Side-chain swaps in a nanobody directed at bacterial thioredoxin

A binder at this site on bacterial thioredoxin faces mixed chemistry, because the helices and strands present nonpolar side chains beside acidic, basic and amide groups. The problem is to cover that surface closely while giving any buried polar group a partner in place of water.

Target sequence: MAIKTATDATFEELVLHADKPVVVDFWAVWCGPCRMVAPEMEKLAEKYEGSVDVVKVDIDANPQIQRAFNIMSIPTIAFFAPGKQPMGVVGFRPLEQLESQFGLAEYAKAGEAPAATQQPA

Starting nanobody: EVQLVESGGGLVQPGGSLRLSCAASGFTFSTSALSWVRQAPGKGLEWVATIGIFRDSKDYVDSVKGRFTISRDNAKKSLYLQMNSLRAEDTAVYYCARYSISPGEYEYRGQGTLVTVSS

Co-folded model of the target and the binder:
């Protein structure tokens, strides 16, 4: 899985200055519901490989990020895209809900059919 | 250069209302959490409210909950604080601030705006 970890030192380059859209998973070790988010982030990373990056941030280990975005509840899942306002949701959301809430369909890989399970005849 | 310019303060009676504004420039506004802090006469700075980069992400010090509303307009690069049901203890100079990941500190660059609540 190509999910990256960002820190206080790397977040600006990996997320804010990225030239691709980025989905960010803000989590912490004490967060029980955050474990449900991890499989959905893996699904997202596979489906949008090359088009949307997935990054995770441990807010306990990265207090400057936590403060800079006012992350007060976790899990928080956020979407940063060039030219768009950031979006976010608090709490667990399955991939399909994240796709609709963040409008991810427009970032589906160019020239690739939706989902690898079917090609049009 | 980061600039944060506060306005909208004034003299108001207890129970009154004011709306503070903060005009921002010199940074990417839409990706910065923004805060209001205040300094009462002879006191240190007190955090009042923060709005995150998602409009539903708002937090307030307990003493202002239900009375103050923080908001932002990313198109106008402006931060607001609607203050209702004002009390004498709300008297302070109010500053807007952003938190910079590097070097990890609050930036408050303006002179603030004075709110005086007095009968």
């Amino acid at each position: 899985m190509a999910i990256k970890t960002a820190t206080d030192a790397t977040f600006e380059e990996l997320v804010l200055h990225a030239d691709k859209p980025v989905v960010v998973d803000f989590w912490a070790v004490w967060c029980g519901p955050c474990r449900m988010v991890a499989p959905e982030m893996e699904k997202l990373a596979e489906k949008y490989e090359g088009s949307v990056d997935v990054v995770k941030v441990d807010i306990d280990a990265n207090p400057q990020i936590q403060r800079a975005f006012n992350i007060m509840s976790i899990p928080t899942i956020a979407f940063f895209a060039p030219g768009k306002q950031p979006m976010g949701v608090v709490g667990f959301r399955p991939l399909e809900q994240l796709e609709s809430q963040f409008g991810l369909a427009e970032y589906a890989k160019a020239g690739e059919a939706p989902a690898a399970t079917q090609q049009p005849a | 250069e980061v600039q944060l310019v506060e306005s909208g303060g004034g003299l108001v009676q207890p129970g009154g209302s004011l709306r503070l504004s903060c005009a921002a420039s010199g940074f990417t506004f839409s990706t910065s959490a923004l805060s209001w802090v205040r300094q009462a006469p002879g006191k240190g700075l007190e955090w009042v409210a923060t709005i995150g980069i998602f409009r539903d992400s708002k937090d307030y010090v307990d003493s202002v909950k239900g009375r103050f509303t923080i908001s932002r307009d990313n198109a106008k690069k402006s931060l607001y604080l609607q203050m209702n049901s004002l009390r004498a203890e709300d008297t302070a100079v109010y500053y807007c601030a952003r938190y910079s990941i590097s070097p990890g500190e609050y930036e408050y660059r303006g002179q603030g705006t004075l709110v005086t609540v007095s009968s």

All structures and binding changes described here are computed from modelled interfaces, and none is measured. Numbering runs sequentially along each chain rather than by an antibody scheme, and residues belong to the binder unless identified as the target's.

In the starting design, T31 of CDR1 rests on target P86, while A33 contacts target A68 and F69 and forms a backbone hydrogen bond with the former. In CDR2, I53 lies against target F69, F80 and P86, F54 covers target A78, P86, M87 and G88, and T50 and S57 meet target N70. In CDR3, Y99 lies along target Q64, R67 and A68, and I101 sits among target D8, F11, I65, A68 and F69. Each mutant is built from and compared with the working design, the best so far, which is initially this sequence.

1. The swaps S30W and A33I together reduce predicted binding. S30 only grazes target P86, whereas A33 sits close enough to target A68 to pair backbones. The mutant cannot be placed reliably, so its contacts are unknown. A branched isoleucine may crowd that close approach, but the bulky tryptophan could also contribute.

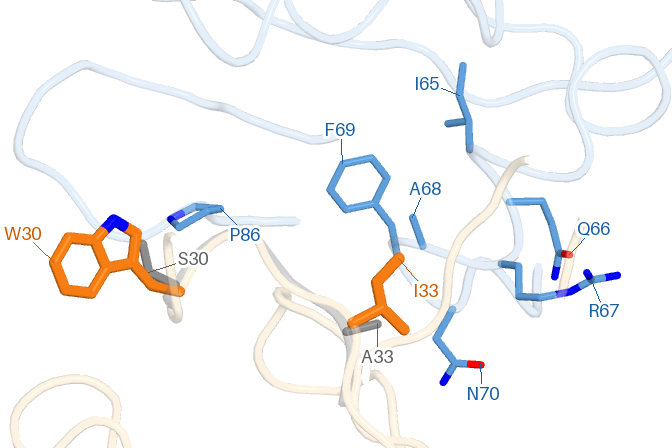
S30W and A33I are laid onto the earlier pose near target A68, F69 and P86, with old side chains gray, new ones orange and target residues blue. Each close-up shows one of several predicted models, with close polar atoms joined by dashes; only those that persist from model to model count as bonds in the text.

2. With Y99E, predicted binding is reduced. The tyrosine lies against target Q64, R67 and A68 and hydrogen bonds to the arginine, while the mutant has no dependable pose. Glutamate could in principle pair with that arginine, but this apparently does not make up for losing the broad ring.

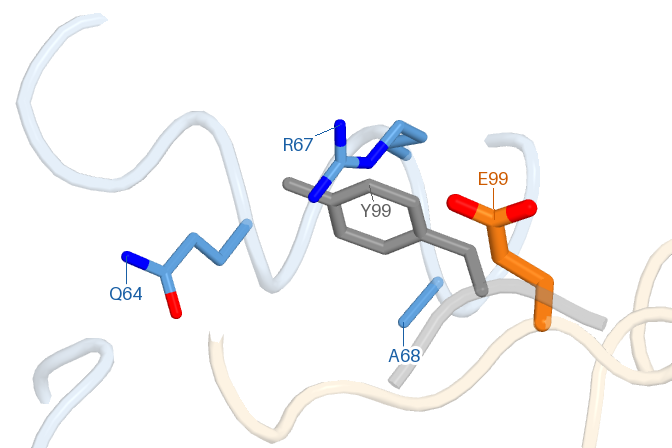
Y99E is shown beside target Q64, R67 and A68.

3. F54I leaves predicted binding essentially unchanged. Isoleucine keeps the contacts with target A78 and G88 and exchanges target P86 and M87 for target F69. Elsewhere, A33 loses target F69 and I101 loses target I65. A smaller nonpolar side chain seems to serve about as well as the ring, and the starting sequence remains the working design.

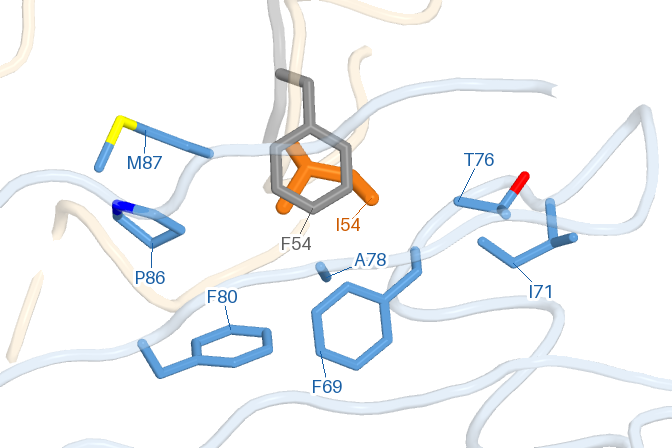
F54I is shown among target F69, A78, P86 and M87.

4. When G52A is combined with F54L, predicted binding is improved. A52 rests on target F69, which glycine only brushes, and L54 reaches the same ring while keeping target A78, P86, M87 and G88. The backbone bond to target A68 passes from A33 to I53, and the I101 backbone gains a bond to target E12, although A33 loses target F69 and T50 loses its packing on target N70. A closer fit around the target's phenylalanine may explain the gain, but neither swap is tested alone. Both enter the working design.

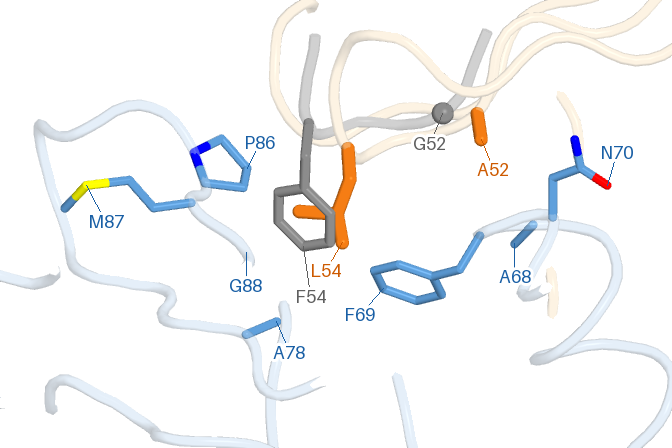
G52A and F54L are shown with target F69, N70, A78 and P86.

5. I53Y with S102F greatly reduces predicted binding. I53 pairs backbones with target A68 and fits against target F69 and P86, while S102 lies loosely near target D8, A9, E12 and Q64. No reliable pose emerges for the mutant. Tyrosine may be too large for the first site, or phenylalanine may suit the mostly polar second site poorly.

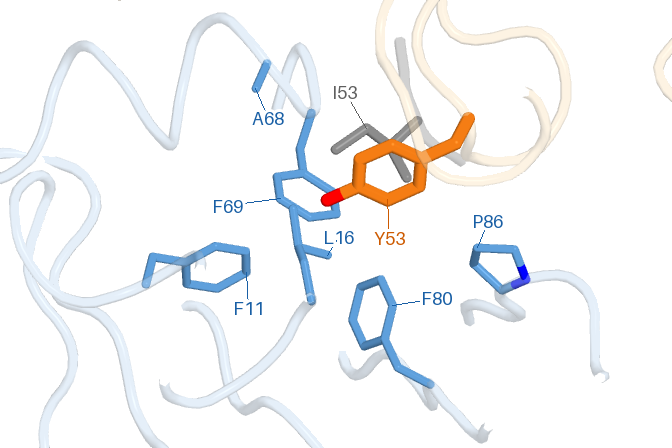
I53Y is laid onto the earlier pose near target A68, F69, F80 and P86.

6. The mutant carrying R55F and S57G shows improved predicted binding. R55 has no stable partner, but F55 lies across target T76, G88, V89 and V90. Position 57 remains marginal, just reaching target N70. Burying a flat ring against these strand residues is the likelier source of the gain, though glycine may also help the loop adjust. Both swaps are carried forward.

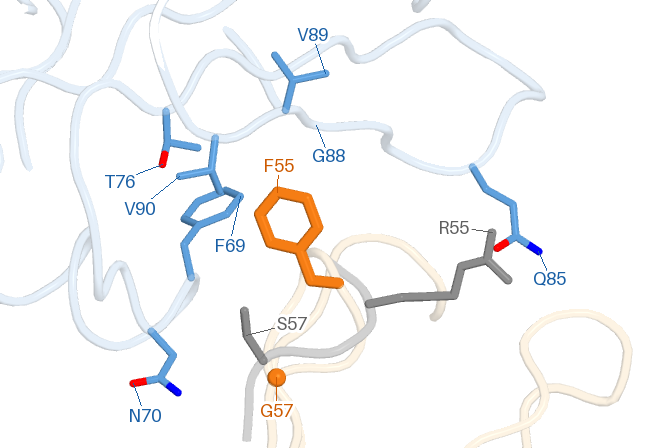
R55F and S57G are shown with target N70, T76, G88, V89 and V90.

7. Y99E, now made in the updated working design, greatly reduces predicted binding. Here the tyrosine hydrogen bonds to the backbone of target Q64 and lies against target Q64, R67 and A68. The mutant again cannot be positioned with confidence. Losses in two backgrounds suggest that a short, charged side chain cannot replace this packing.

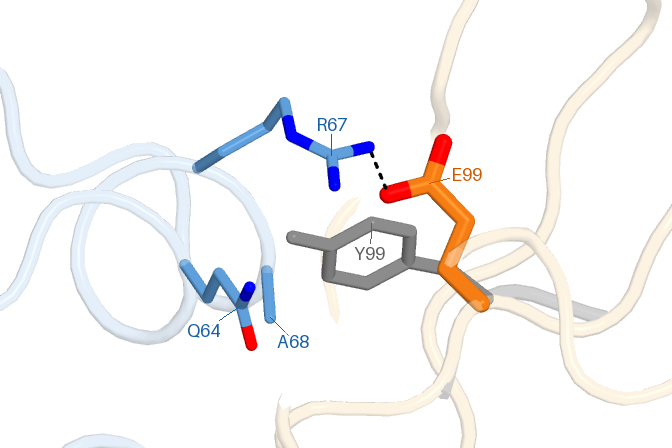
Y99E is drawn next to target Q64, R67 and A68.

8. After the swaps S102G and G104K, predicted binding is reduced. G102 replaces the serine's glancing contacts with backbone hydrogen bonds to target D8 and Q64, while K104 finds no lasting partner. I101, however, loses its backbone bonds to target E12 and Q64 and its packing on that glutamate. The new bonds may therefore come at the expense of better ones next door.

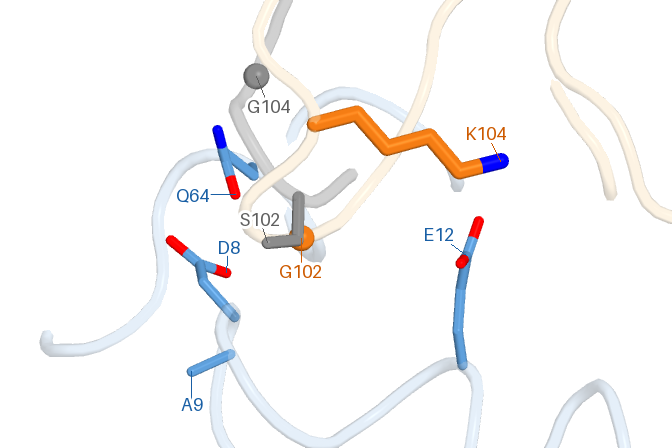
S102G and G104K are shown near target D8, A9, E12 and Q64.

9. Pairing I101N with G104N reduces predicted binding sharply. I101 contacts target D8, F11, E12, Q64, I65 and A68, whereas G104 hardly reaches target Q64. The mutant's placement is uncertain. A polar amide is probably a poor match for the nonpolar part of the isoleucine's site, although the loss of glycine's flexibility may matter too.

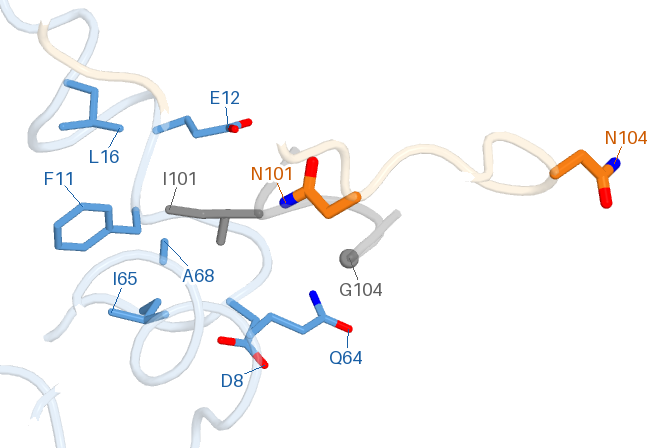
I101N and G104N are laid onto the earlier pose near target F11, E12, Q64 and I65.

10. With F55S and S102N, predicted binding is greatly reduced. Serine is too small to reproduce the ring's coverage of target T76, G88, V89 and V90, and the model finds no trustworthy arrangement. Since S102 makes only light contact beforehand, the missing ring is the more evident explanation, but the two effects are not separated.

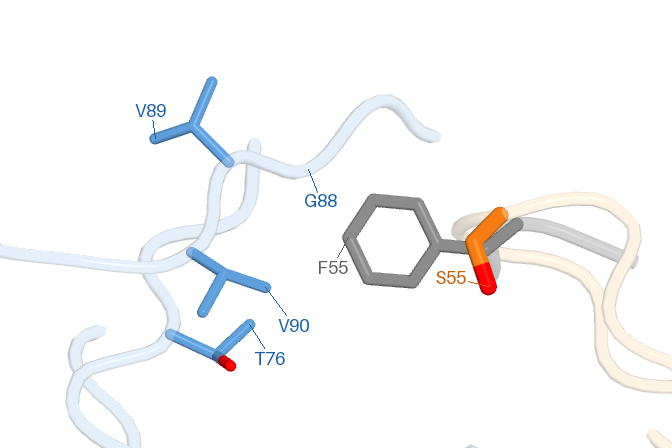
F55S is shown against target T76, G88, V89 and V90.

11. I53L and S102K together reduce predicted binding by a large margin. L53 retains target F69 but loses the packing on target A68 and P86 and the backbone bond to that alanine. K102 gains contact with target A9, while I101 loses its backbone bond to target Q64. Leucine matches isoleucine in size, so its different branching may matter, alongside any disturbance from the lysine.

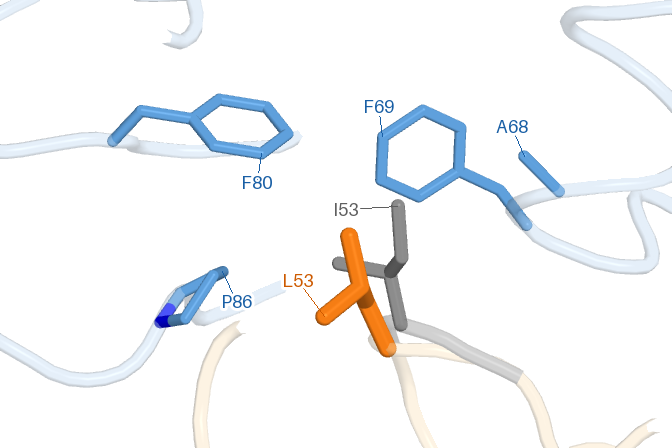
I53L is shown among target A68, F69, F80 and P86.

12. For T31F with F55G, predicted binding is greatly reduced. The nanobody adopts a different pose, in which position 31 leaves target P86 for target F11, L16, I65, A68 and F69, and G55 has no persistent contact. F31 thus takes up much of the patch that I101 occupies in the working design. Its new packing apparently cannot offset the rearrangement and the loss of F55 from the strands.

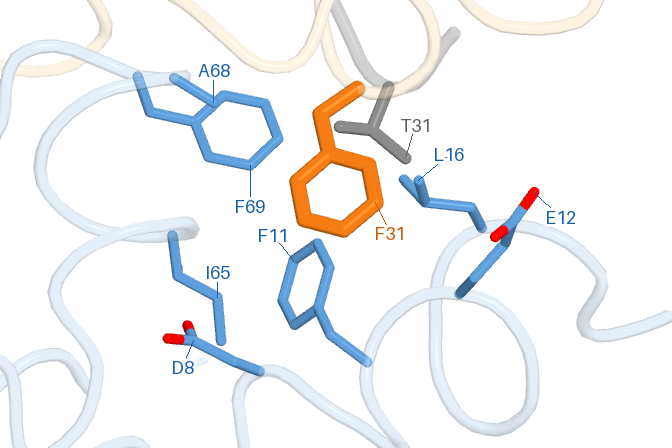
T31F is shown near target F11, L16, I65 and F69, with the old binder laid onto the new pose.

13. A52M plus Y99M strongly reduces predicted binding. The small A52 sits directly against target F69, where methionine may not fit. At position 99, methionine lacks the ring and hydroxyl available for packing and hydrogen bonding around target Q64, R67 and A68. Either swap could be responsible, and there is no reliable mutant pose to distinguish them.

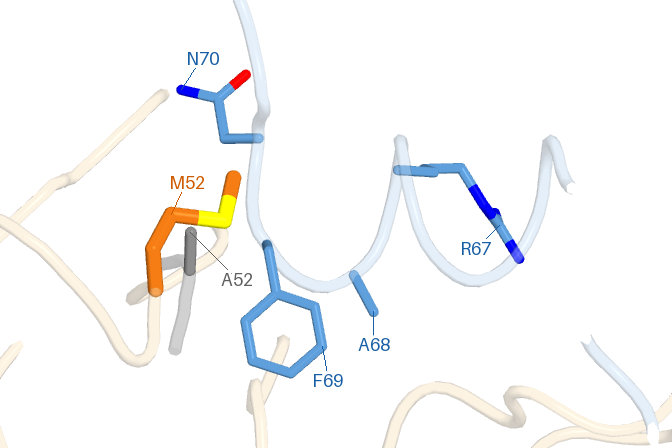
A52M is shown beside target R67, A68, F69 and N70.

14. Introducing I101F and G104W leaves predicted binding greatly reduced. Both swaps add bulk, one in the site bounded by target F11, I65 and A68 and the other near target Q64. The mutant's contacts cannot be assigned with confidence. Crowding is a plausible cause, since position 101 stays nonpolar, but it could arise from either ring.

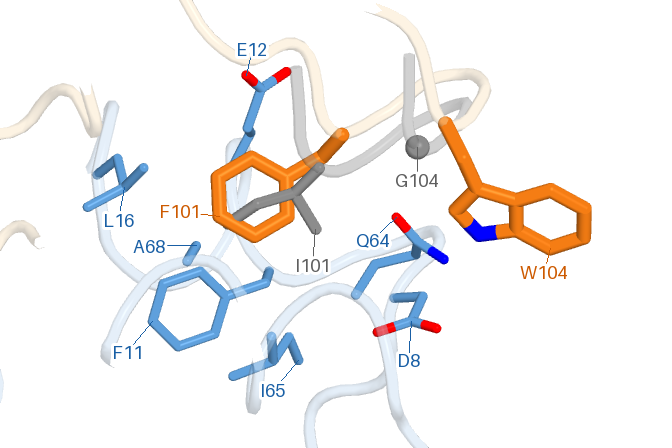
I101F and G104W are shown with target F11, Q64, I65 and A68.

15. T31V with F55K reduces predicted binding. Position 31 moves from target P86 to target L16, I53 also gains that leucine, and L54 gains target G88. K55, like the original arginine, holds no steady contact. The added packing seems insufficient to replace the phenylalanine on the target's strands.

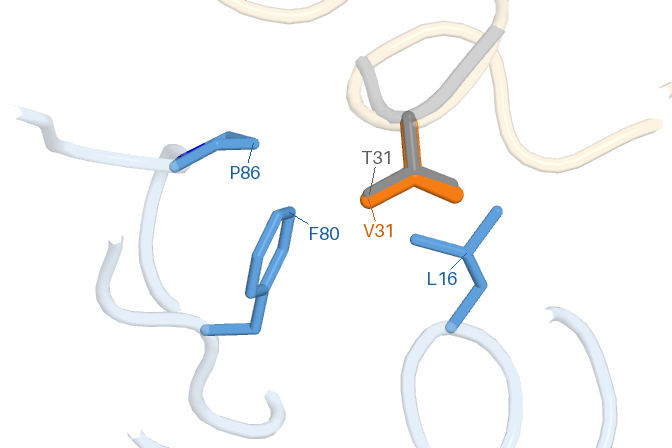
T31V is shown near target L16, F80 and P86.

16. The single swap P103T improves predicted binding. Proline and threonine both only skim target Q64, so direct contact does not explain the result. The neighboring S102, however, gains a hydrogen bond to target E12, which suggests that removing proline's backbone constraint lets the loop settle more favorably. P103T joins the working design.

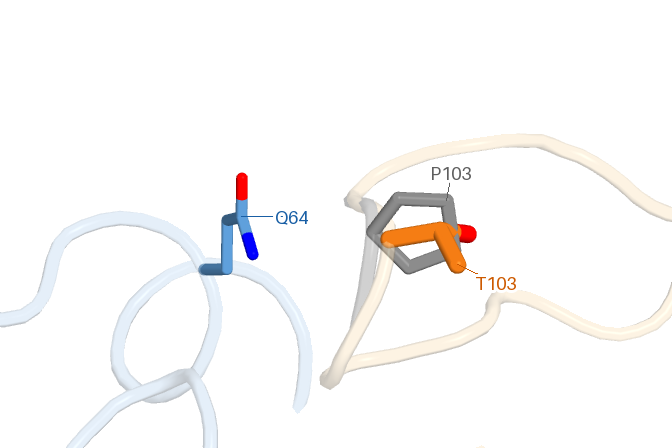
P103T is shown beside target Q64.

17. When I53L accompanies L54F, predicted binding is greatly reduced. L53 keeps target F69 and P86 but loses the backbone bond to target A68. F54 adds target A78, F80 and G88, and I101 gains target F69, so wider contact does not ensure a better prediction. Both mutants containing I53L lose the same bond, which points toward that swap, although it is never isolated.

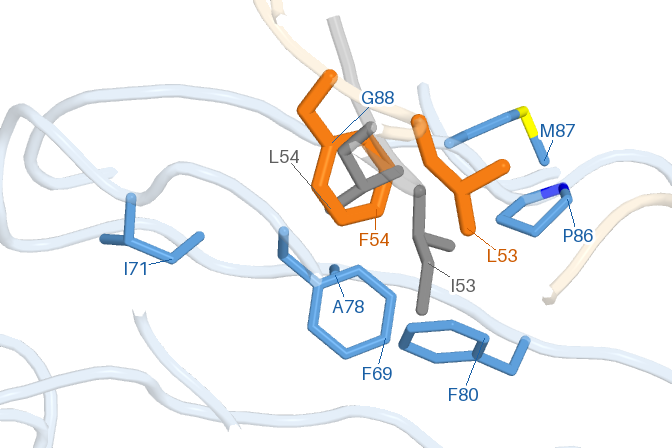
I53L and L54F are shown among target F69, A78, F80 and P86.

18. I101K alone greatly reduces predicted binding. The isoleucine fits among target residues including F11, I65 and A68, with its backbone bonded to target E12 and Q64, whereas the mutant has no well-defined placement. Although the acidic target D8 and E12 are close, burying a charge in this site probably costs more than any salt bridge returns.

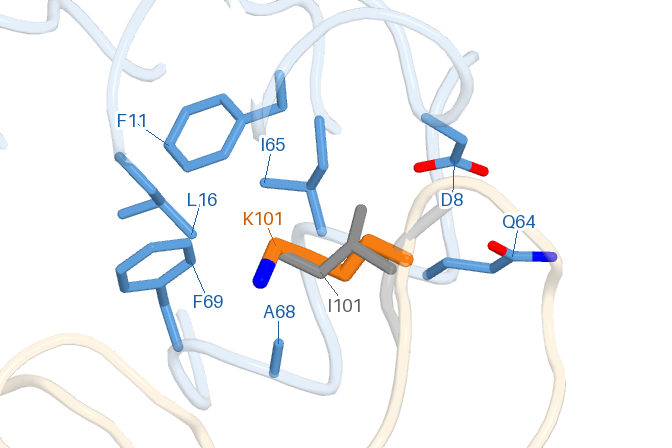
I101K is shown with target D8, F11, I65 and A68.

19. With T50V and S102D, predicted binding is reduced. T50 scarcely reaches target R67, and V50 makes no consistent contact. D102 replaces the serine's hydrogen bond to target E12 with a negative charge near that same carboxylate. Repulsion is the likely explanation, though a contribution from valine is not excluded.

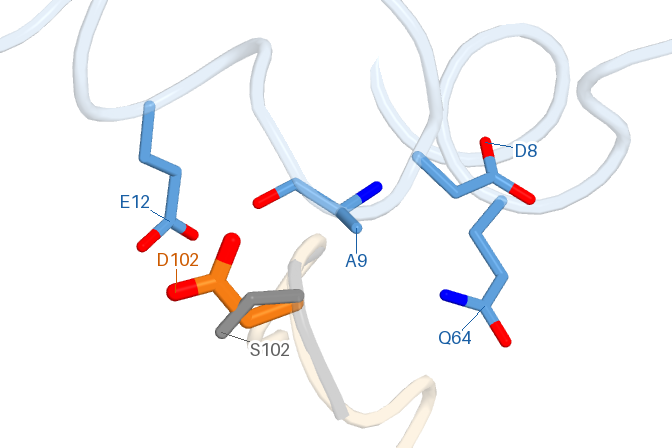
S102D is shown near target D8, A9, E12 and Q64.

The best design overall is mutant 16, which carries G52A, F54L, R55F, S57G and P103T. Its predicted binding is greatly improved over the start, and its interface is modelled with confidence.

Final sequence: EVQLVESGGGLVQPGGSLRLSCAASGFTFSTSALSWVRQAPGKGLEWVATIAILFDGKDYVDSVKGRFTISRDNAKKSLYLQMNSLRAEDTAVYYCARYSISTGEYEYRGQGTLVTVSS

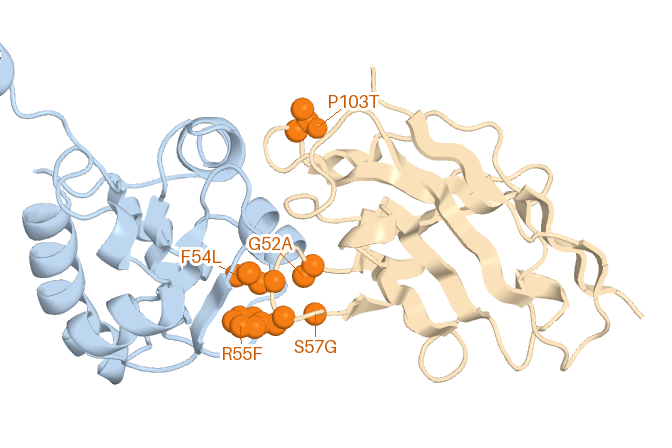
The whole final complex is shown with the target pale blue, the binder pale orange and side chains that differ from the start as orange spheres.

Against this target, the predictions favor closely fitted nonpolar side chains supported by backbone hydrogen bonds. In CDR2, they favor a small alanine at 52 against target F69, isoleucine at 53 with its backbone bonded to target A68, a nonpolar residue such as leucine at 54, and phenylalanine at 55 across target T76 and G88 to V90. In CDR3, they favor tyrosine at 99 along target Q64, R67 and A68, isoleucine at 101 beside target F11 and I65, and serine at 102, which bonds to target E12 once threonine replaces proline at 103.

The predictions most directly disfavor glutamate at 99 and lysine at 101, each tested alone. Paired swaps argue, with less certainty, against removing the ring at 55, altering the shape of 53, placing an acid at 102, or adding bulk at 33, 52, 101 or 104. In these models, extra contacts elsewhere do not compensate when the F55 packing or the backbone bonds of I53 and I101 are lost.